# Side-chain replacements in a minibinder for a Mycenaceae cell wall protein

The target was a cell wall protein from Mycenaceae.

Target sequence: MARFSSILFTMCIAACSLAAPTNMHRRQTGDLQCNLARLQLISDVSSASTLLNQLQSNSTLDLSTATSVAVAQAGLNGVNEGVQSILSAVLVGQTAPADSRTQVEDGLNQALVAVSNITDPSATMTAMAVADKLLDAGKAGDVVLAGCK

Starting minibinder sequence: DYDEAVEELKDYITPEEFEELKRIIRKAERGEASLEELEYAKKVLMKALERGGKNNKVLYALAKLFFRVDYAEEELRQQ

Backbone model:
């Protein structure tokens, strides 16, 4: 409850809601865990994108599967735009843009739905690996929401 | 590890910025970087983000280096 409000304060609206609290200067397990979760999300998205590129390079994909790969890739492009906006704000000491978290979540969901529609037997193992990475990225995002300032 | 992340940014910053960023990140790993050096590193990271920030590998490298810099800055402020 209060921790969820603190997440909003530090990541999304901290500059709007509170004077910047400096009491969290000390390195603590929570700060490390939070930064690891952020890196995990980006790493999982990177892995998913690499796997999608492998599918896209498969010249034997049927049109439906090729379309699903393209839609998934567009979802991940949206994730990257959200991450870029968050990093650009955080690098200059500003609060992340209000909709950047939503943009990341929507992009992950779009990619997950798209790969879940892949039934081509030549692609299903790789599509499952993509889905696993997208689910892992979502879990990392939940850790960020629950514990990051 | 961090050297690999800095290498990922090579095409988006000048050779002088690349070498200075690398030097600062290595100092940050040893707890030896000054606030002035860390601020310079942030400026270089922002330039690289603007130029290459839609690439997943570049985004990961930038986030990793920024968190290293942010961590080093927090350690200095707790003295």
């Amino acid at each position: 409850m209060a921790r969820f409000s603190s997440i909003l304060f530090t990541m999304c609206i901290a500059a709007c809601s509170l004077a910047a609290p400096t009491n969290m200067h000390r390195r603590q397990t929570g700060d490390l865990q939070c930064n690891l979760a952020r890196l995990q999300l980006i790493s999982d998205v990177s892995s998913a994108s690499t796997l999608l590129n492998q599918l896209q390079s498969n010249s034997t994909l049927d049109l439906s599967t090729a379309t699903s790969v393209a839609v998934a890739q567009a979802g991940l492009n949206g994730v990257n735009e959200g991450v870029q906006s968050i990093l650009s704000a955080v690098l200059v000491g500003q609060t992340a843009p209000a909709d950047s978290r939503t943009q990341v979540e929507d992009g992950l969901n779009q990619a997950l739905v798209a790969v879940s529609n892949i039934t081509d037997p030549s692609a299903t193992m790789t599509a499952m690996a993509v889905a696993d990475k997208l689910l892992d990225a979502g879990k990392a995002g939940d850790v960020v929401l629950a514990g990051c300032k | 590890d961090y050297d690999e992340a800095v290498e990922e940014l090579k095409d988006y910053i000048t050779p002088e910025e690349f070498e200075e960023l690398k030097r600062i990140i290595r100092k940050a790993e040893r707890g030896e970087a000054s606030l002035e050096e860390l601020e310079y590193a942030k400026k270089v990271l922002m330039k690289a983000l603007e130029r290459g920030g839609k690439n997943n590998k570049v985004l990961y490298a930038l986030a990793k280096l920024f968190f290293r810099v942010d961590y080093a800055e927090e350690e200095l402020r707790q003295q």

All structures and effects on binding described here were computed rather than measured.

1. G53T made predicted binding weaker, so the starting sequence remained the working design. G53 sat in the loop between the binder's third and fourth helices, where it only grazed target N80 and Q84. With threonine there, the model could not place the binder with confidence. Glycine can adopt backbone angles that are difficult for a branched residue, so the loop may have needed it to make the turn.

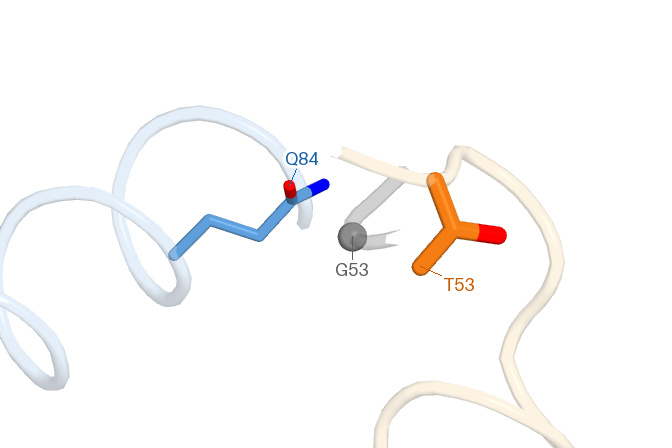
The G53T replacement near target Q84, with the old residue in gray, the new one in orange and the target residue in blue. Here and below, any dashes link polar atoms that lie close in one sampled model; the text counts only contacts that most of the models share.

2. The model suggested that L59F greatly hindered recognition of the target, and the mutant was dropped. L59, on the binder's fourth helix, had rested against N80, V83 and Q84 on a target helix. The phenylalanine mutant had no reliable bound arrangement. Both side chains are hydrophobic, which points to shape as the likely problem: a broad, rigid ring may not fit where leucine did.

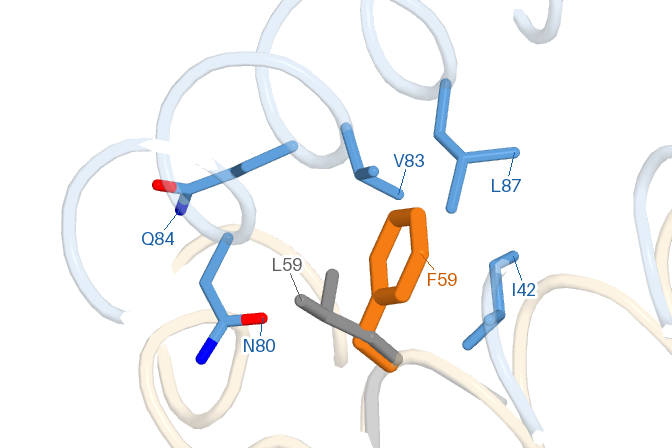
L59F laid onto the earlier design's pose, with target I42, N80, V83, Q84 and L87.

3. For binding to the target, Y60H was predicted to be highly detrimental, and tyrosine stayed. From the fourth helix, binder Y60 had covered target L39, I42 and S43, a largely hydrophobic patch. Histidine left the binder's placement uncertain. Its smaller, more polar ring was probably a poor partner for the leucine and isoleucine there.

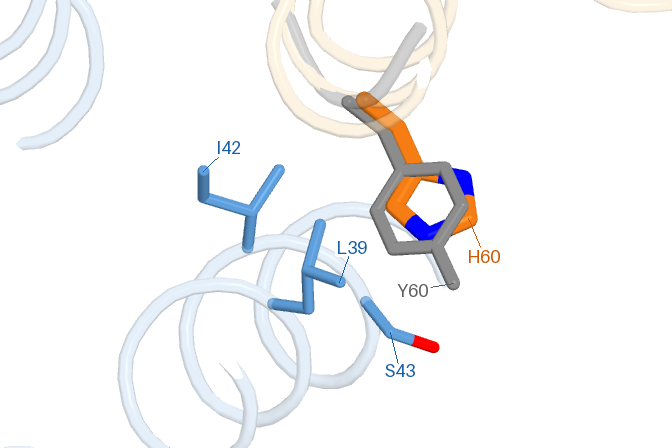
Y60H beside target L39, I42 and S43.

4. The mutant combining L49V and L59Q was expected to bind much more weakly than the working design, and neither replacement was kept. Binder L49, on the third helix, had lain against target Q84, L87 and S88 and made a backbone hydrogen bond to Q84. Binder L59 had met the neighboring target residues N80, V83 and Q84. No dependable complex emerged for the mutant. Shortening one leucine and making the other polar plausibly undermined a shared hydrophobic contact, although their effects could not be separated.

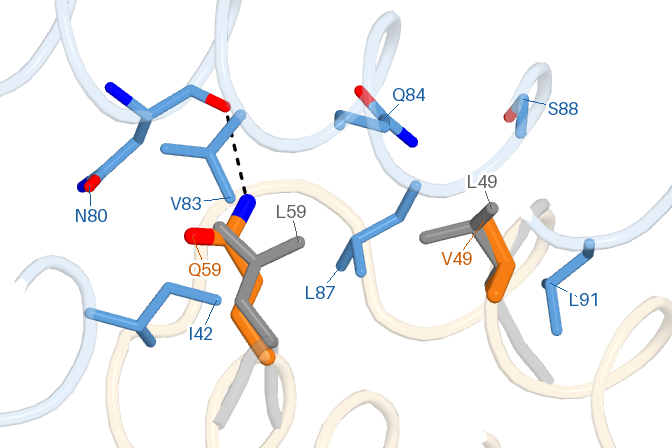
L49V and L59Q with target I42, N80, V83, Q84, L87, S88 and L91.

5. Set against the working design, the pair K42Y and L45E roughly matched it in predicted binding and was not carried forward. Both positions lay on the binder's third helix near target L91. Tyrosine at 42 skimmed that leucine as lysine had, and glutamate at 45 kept the contact made by the original leucine. The binder shifted, however: its L49 traded target Q84 for L91, its M46 left target S88, and its Y60 reached target V45 and S46. These gains and losses may have offset one another.

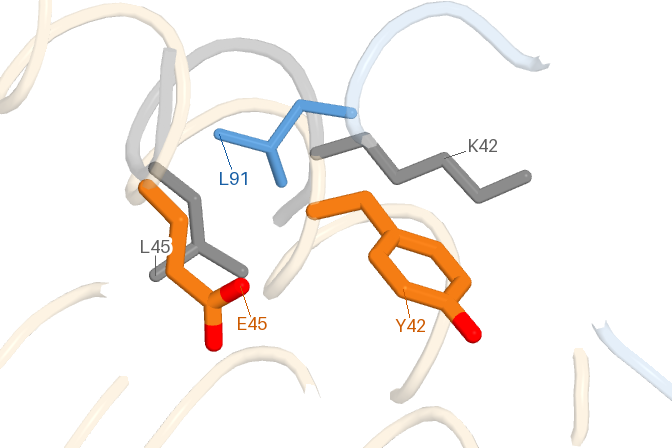
K42Y and L45E around target L91.

6. M46Q was a predicted improvement on the working design, and this mutant took its place. Methionine on the third helix had pressed against target S88 and L91, whereas glutamine only brushed L91 and V92. As the binder moved, its Y60 gained contacts with target V45 and S46 and a hydrogen bond to N80. Binder L49 let go of target Q84, and binder N56 lost target S46. Since glutamine itself touched so little, the benefit may have come from this repositioning, or from having a polar group at a partly exposed edge.

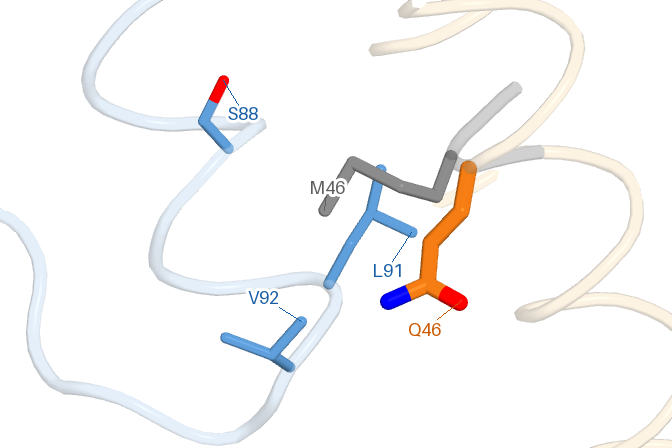
M46Q with target S88, L91 and V92.

7. R68F weakened modelled binding, so arginine was retained. Neither side chain at this fourth-helix position made a consistent contact with the target. Elsewhere, binder E74 left target G30 and came near the similarly charged D31, while binder L45 lost target L91. An unfavorable approach between binder R77 and target R26 also disappeared. The effect was presumably indirect, and these mixed changes did not clearly explain it.

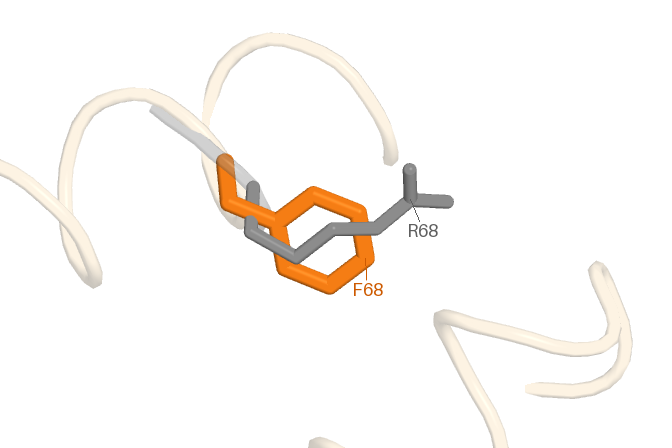
R68F on the binder, with no target residue near enough to be drawn.

8. The model suggested that N56G had little effect on recognition of the target, and the working design kept asparagine. N56, early in the binder's fourth helix, had formed a hydrogen bond to target N80. Glycine made only glancing contact with target I42, S46 and N80. In the shifted complex, binder L49 recovered its packing and backbone hydrogen bond with target Q84, while binder Y60 moved from target V45, S46 and N80 to L39. The recovered contacts may have made up for the lost hydrogen bonds.

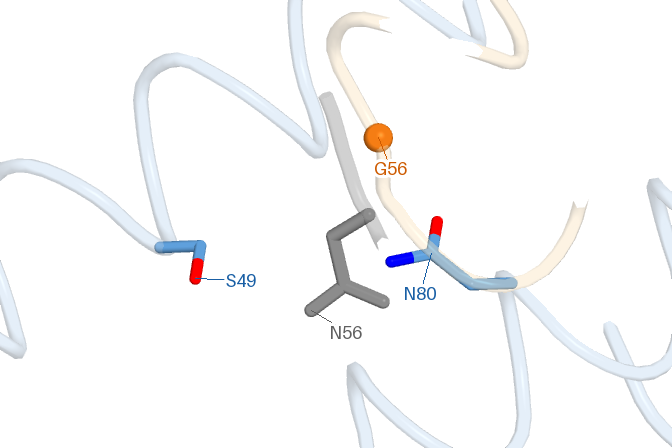
N56G near target S49 and N80.

9. D70W was computed to be severely detrimental to binding and was discarded. D70, on the binder's fourth helix, had formed salt bridges with target R27 and R38. With tryptophan, the model found no convincing way to seat the binder. The replacement removed a negative charge beside two arginines and added a very large ring, and either change could have been responsible.

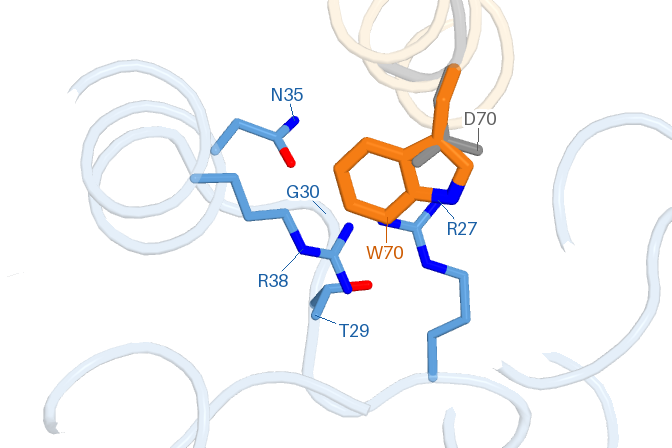
D70W laid onto the earlier design's pose, with target R27, T29, G30, N35 and R38.

10. The Y60V mutant was expected to show far weaker binding than the working design, which stayed as it was. In that design, binder Y60 spanned target I42, V45 and S46 and formed a hydrogen bond to N80. Valine has neither that reach nor a hydroxyl group, and the mutant could not be positioned reliably. This arrangement of the complex seemed to depend on tyrosine bridging the two target helices.

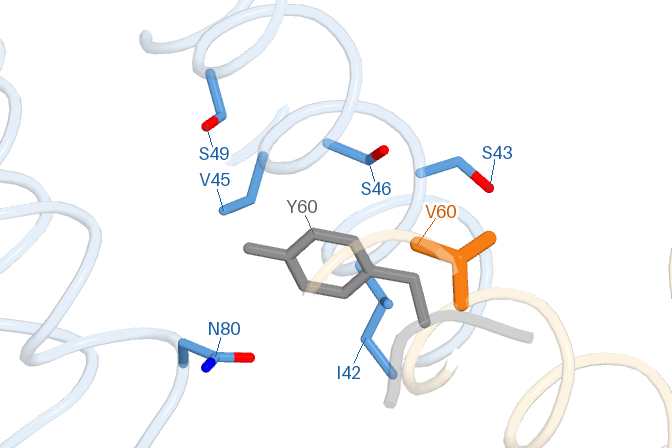
Y60V with target I42, S43, V45, S46, S49 and N80.

11. L59F, now in a binder carrying Q46, fell far short of the working design in predicted binding and was again rejected. Binder L59 had still been nestled against target N80, V83 and Q84, and phenylalanine once more gave no trustworthy complex. The same result in two backgrounds strengthened the inference that this site had little room for an aromatic ring.

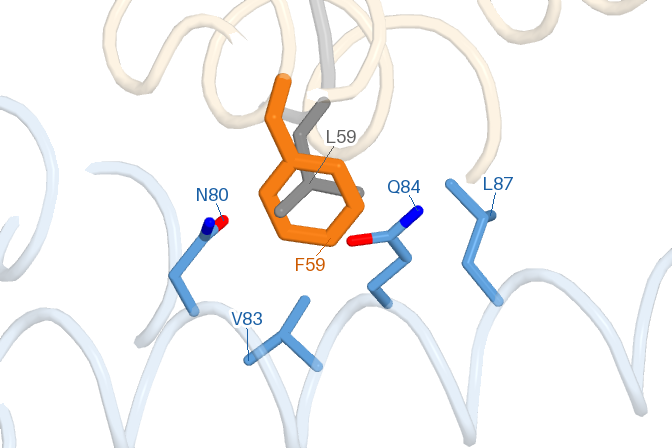
L59F facing target N80, V83, Q84 and L87.

12. Q46R was a large predicted step back from the working design, so glutamine remained. Binder Q46 had made only light contact with target L91 and V92, yet arginine left the model unsure where the binder belonged. A long, positively charged side chain may have been hard to accommodate beside those hydrophobic residues, though the sparse contacts did not account for the size of the loss.

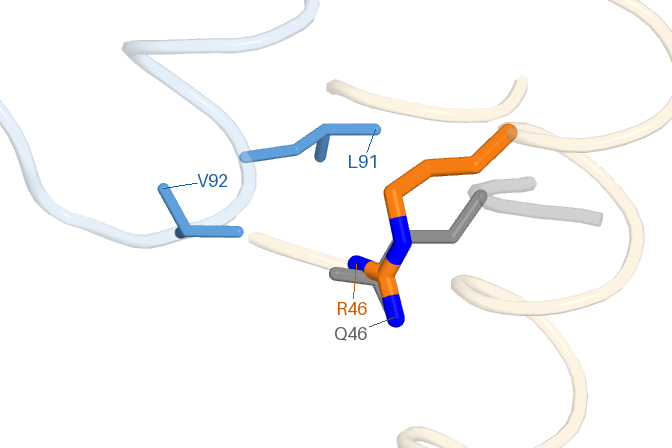
Q46R next to target L91 and V92.

13. F66I made predicted binding stronger and joined M46Q in the working design. On the fourth helix, isoleucine met the same target residues as phenylalanine had: L87, V90 and L91. The binder settled differently, with its L49 back against target Q84 and its N56 touching target S46 and hydrogen bonding to S49. Binder L45 lost target L91, and binder Y60 left target V45 and S46. A smaller aliphatic side chain may have kept the hydrophobic patch covered while letting the helices fit together better.

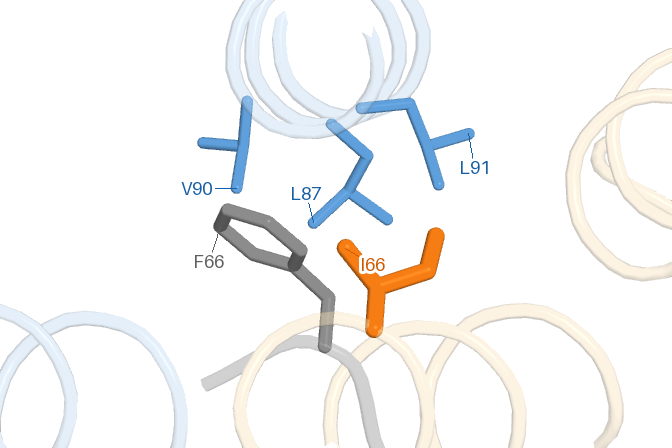
F66I against target L87, V90 and L91.

14. According to the model, Q46E left recognition of the target about the same, and it was not adopted. Binder Q46 by now leaned on target L91, and glutamate did likewise. An approach between the negative charges of binder E74 and target D31 disappeared without an evident benefit. Glutamate and glutamine are nearly the same shape, which may explain why this charge was tolerated when the longer, positive arginine had not been.

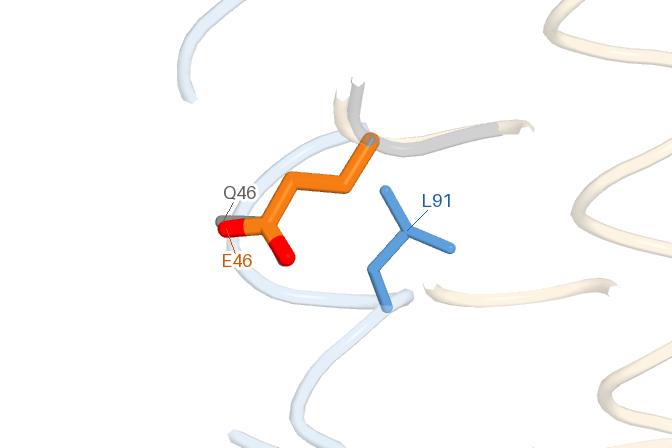
Q46E beside target L91, with the old binder laid onto the new pose.

15. Together, Y60V and E74N were predicted to benefit binding, and both entered the working design. Binder Y60 had been lying across target L39, I42 and S43, whereas valine touched only I42. Farther along the fourth helix, E74 had sat near the like charge of target D31, which the neutral asparagine merely grazed. Either relief of that repulsion or a better fit at position 60 could have helped, and this mutant alone could not distinguish them. Unlike in mutant 10, the tyrosine being replaced had no hydrogen bond to target N80, which perhaps made it dispensable.

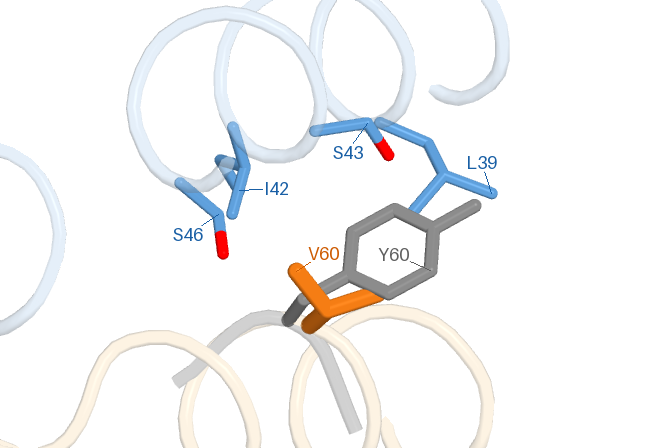
Y60V with target L39, I42, S43 and S46.

16. The N74E mutant was expected to bind about as well as the working design, so asparagine stayed. Where binder N74 had lightly touched target D31, the restored glutamate lay against target R27 and formed a salt bridge with it. An exposed ion pair often adds little, because water competes for both charges. Since undoing E74N cost nothing apparent, Y60V was probably the main source of the predicted gain in mutant 15.

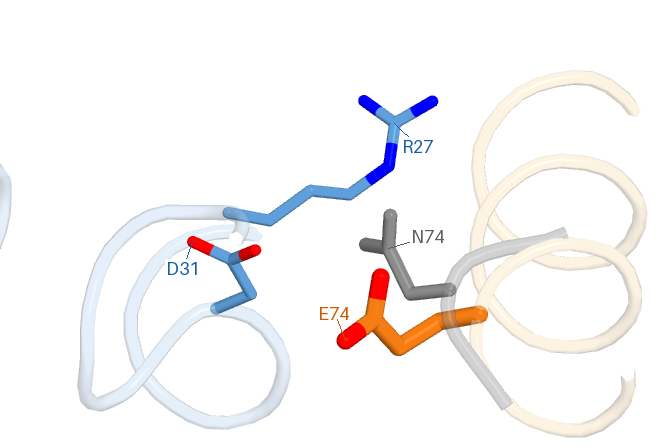
N74E near target R27 and D31.

The best design overall was mutant 15, which carried M46Q, Y60V, F66I and E74N. Its predicted binding was far better than that of the starting design, and its interface was modelled with confidence.

Final sequence: DYDEAVEELKDYITPEEFEELKRIIRKAERGEASLEELEYAKKVLQKALERGGKNNKVLVALAKLIFRVDYAENELRQQ

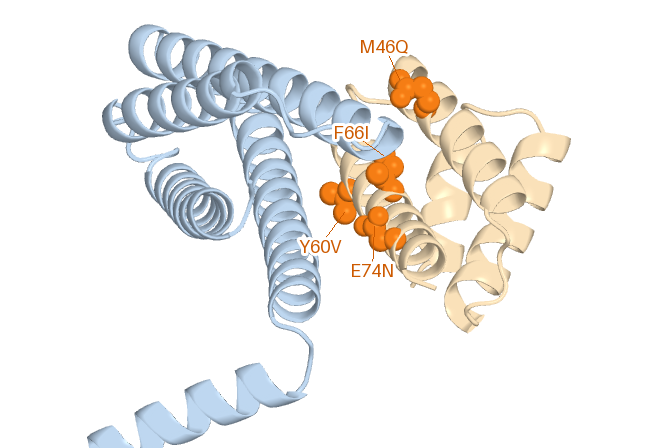
The whole final complex, with the target in pale blue, the binder in pale orange and the side chains that differ from the start as orange spheres.

The predictions favored a binder that covered the target's hydrophobic helical surface, around L39, I42, V83, L87, V90 and L91, mostly with aliphatic side chains of modest size. Binder L49, L59, A63 and I66 converged on target L87, and the aromatic F67 stretched from target N35, R38 and L39 across to L87 and V90. Leucine was preferred to phenylalanine at binder position 59, as was isoleucine at 66. A63 and F67 were never varied, so their roles rested on modelled contacts alone. Position 60 depended on its surroundings: valine against target I42 was favored with I66 present, but fared far worse than tyrosine in an earlier design carrying F66.

Around that core, the predictions favored glutamine or glutamate at binder position 46, glycine in the loop at 53 and arginine at 68. Aspartate was preferred at 70, where it paired with target arginines in an earlier design and rested on target V90 in the final one. Binder N56 offered hydrogen bonds to target S49 and N80, although glycine had been tolerated there earlier, and position 74 accepted asparagine or glutamate. The replacements to avoid, by these predictions, were large aromatic rings at 59, 68 and 70, arginine at 46, threonine at 53, histidine at 60, and valine at 49 combined with glutamine at 59.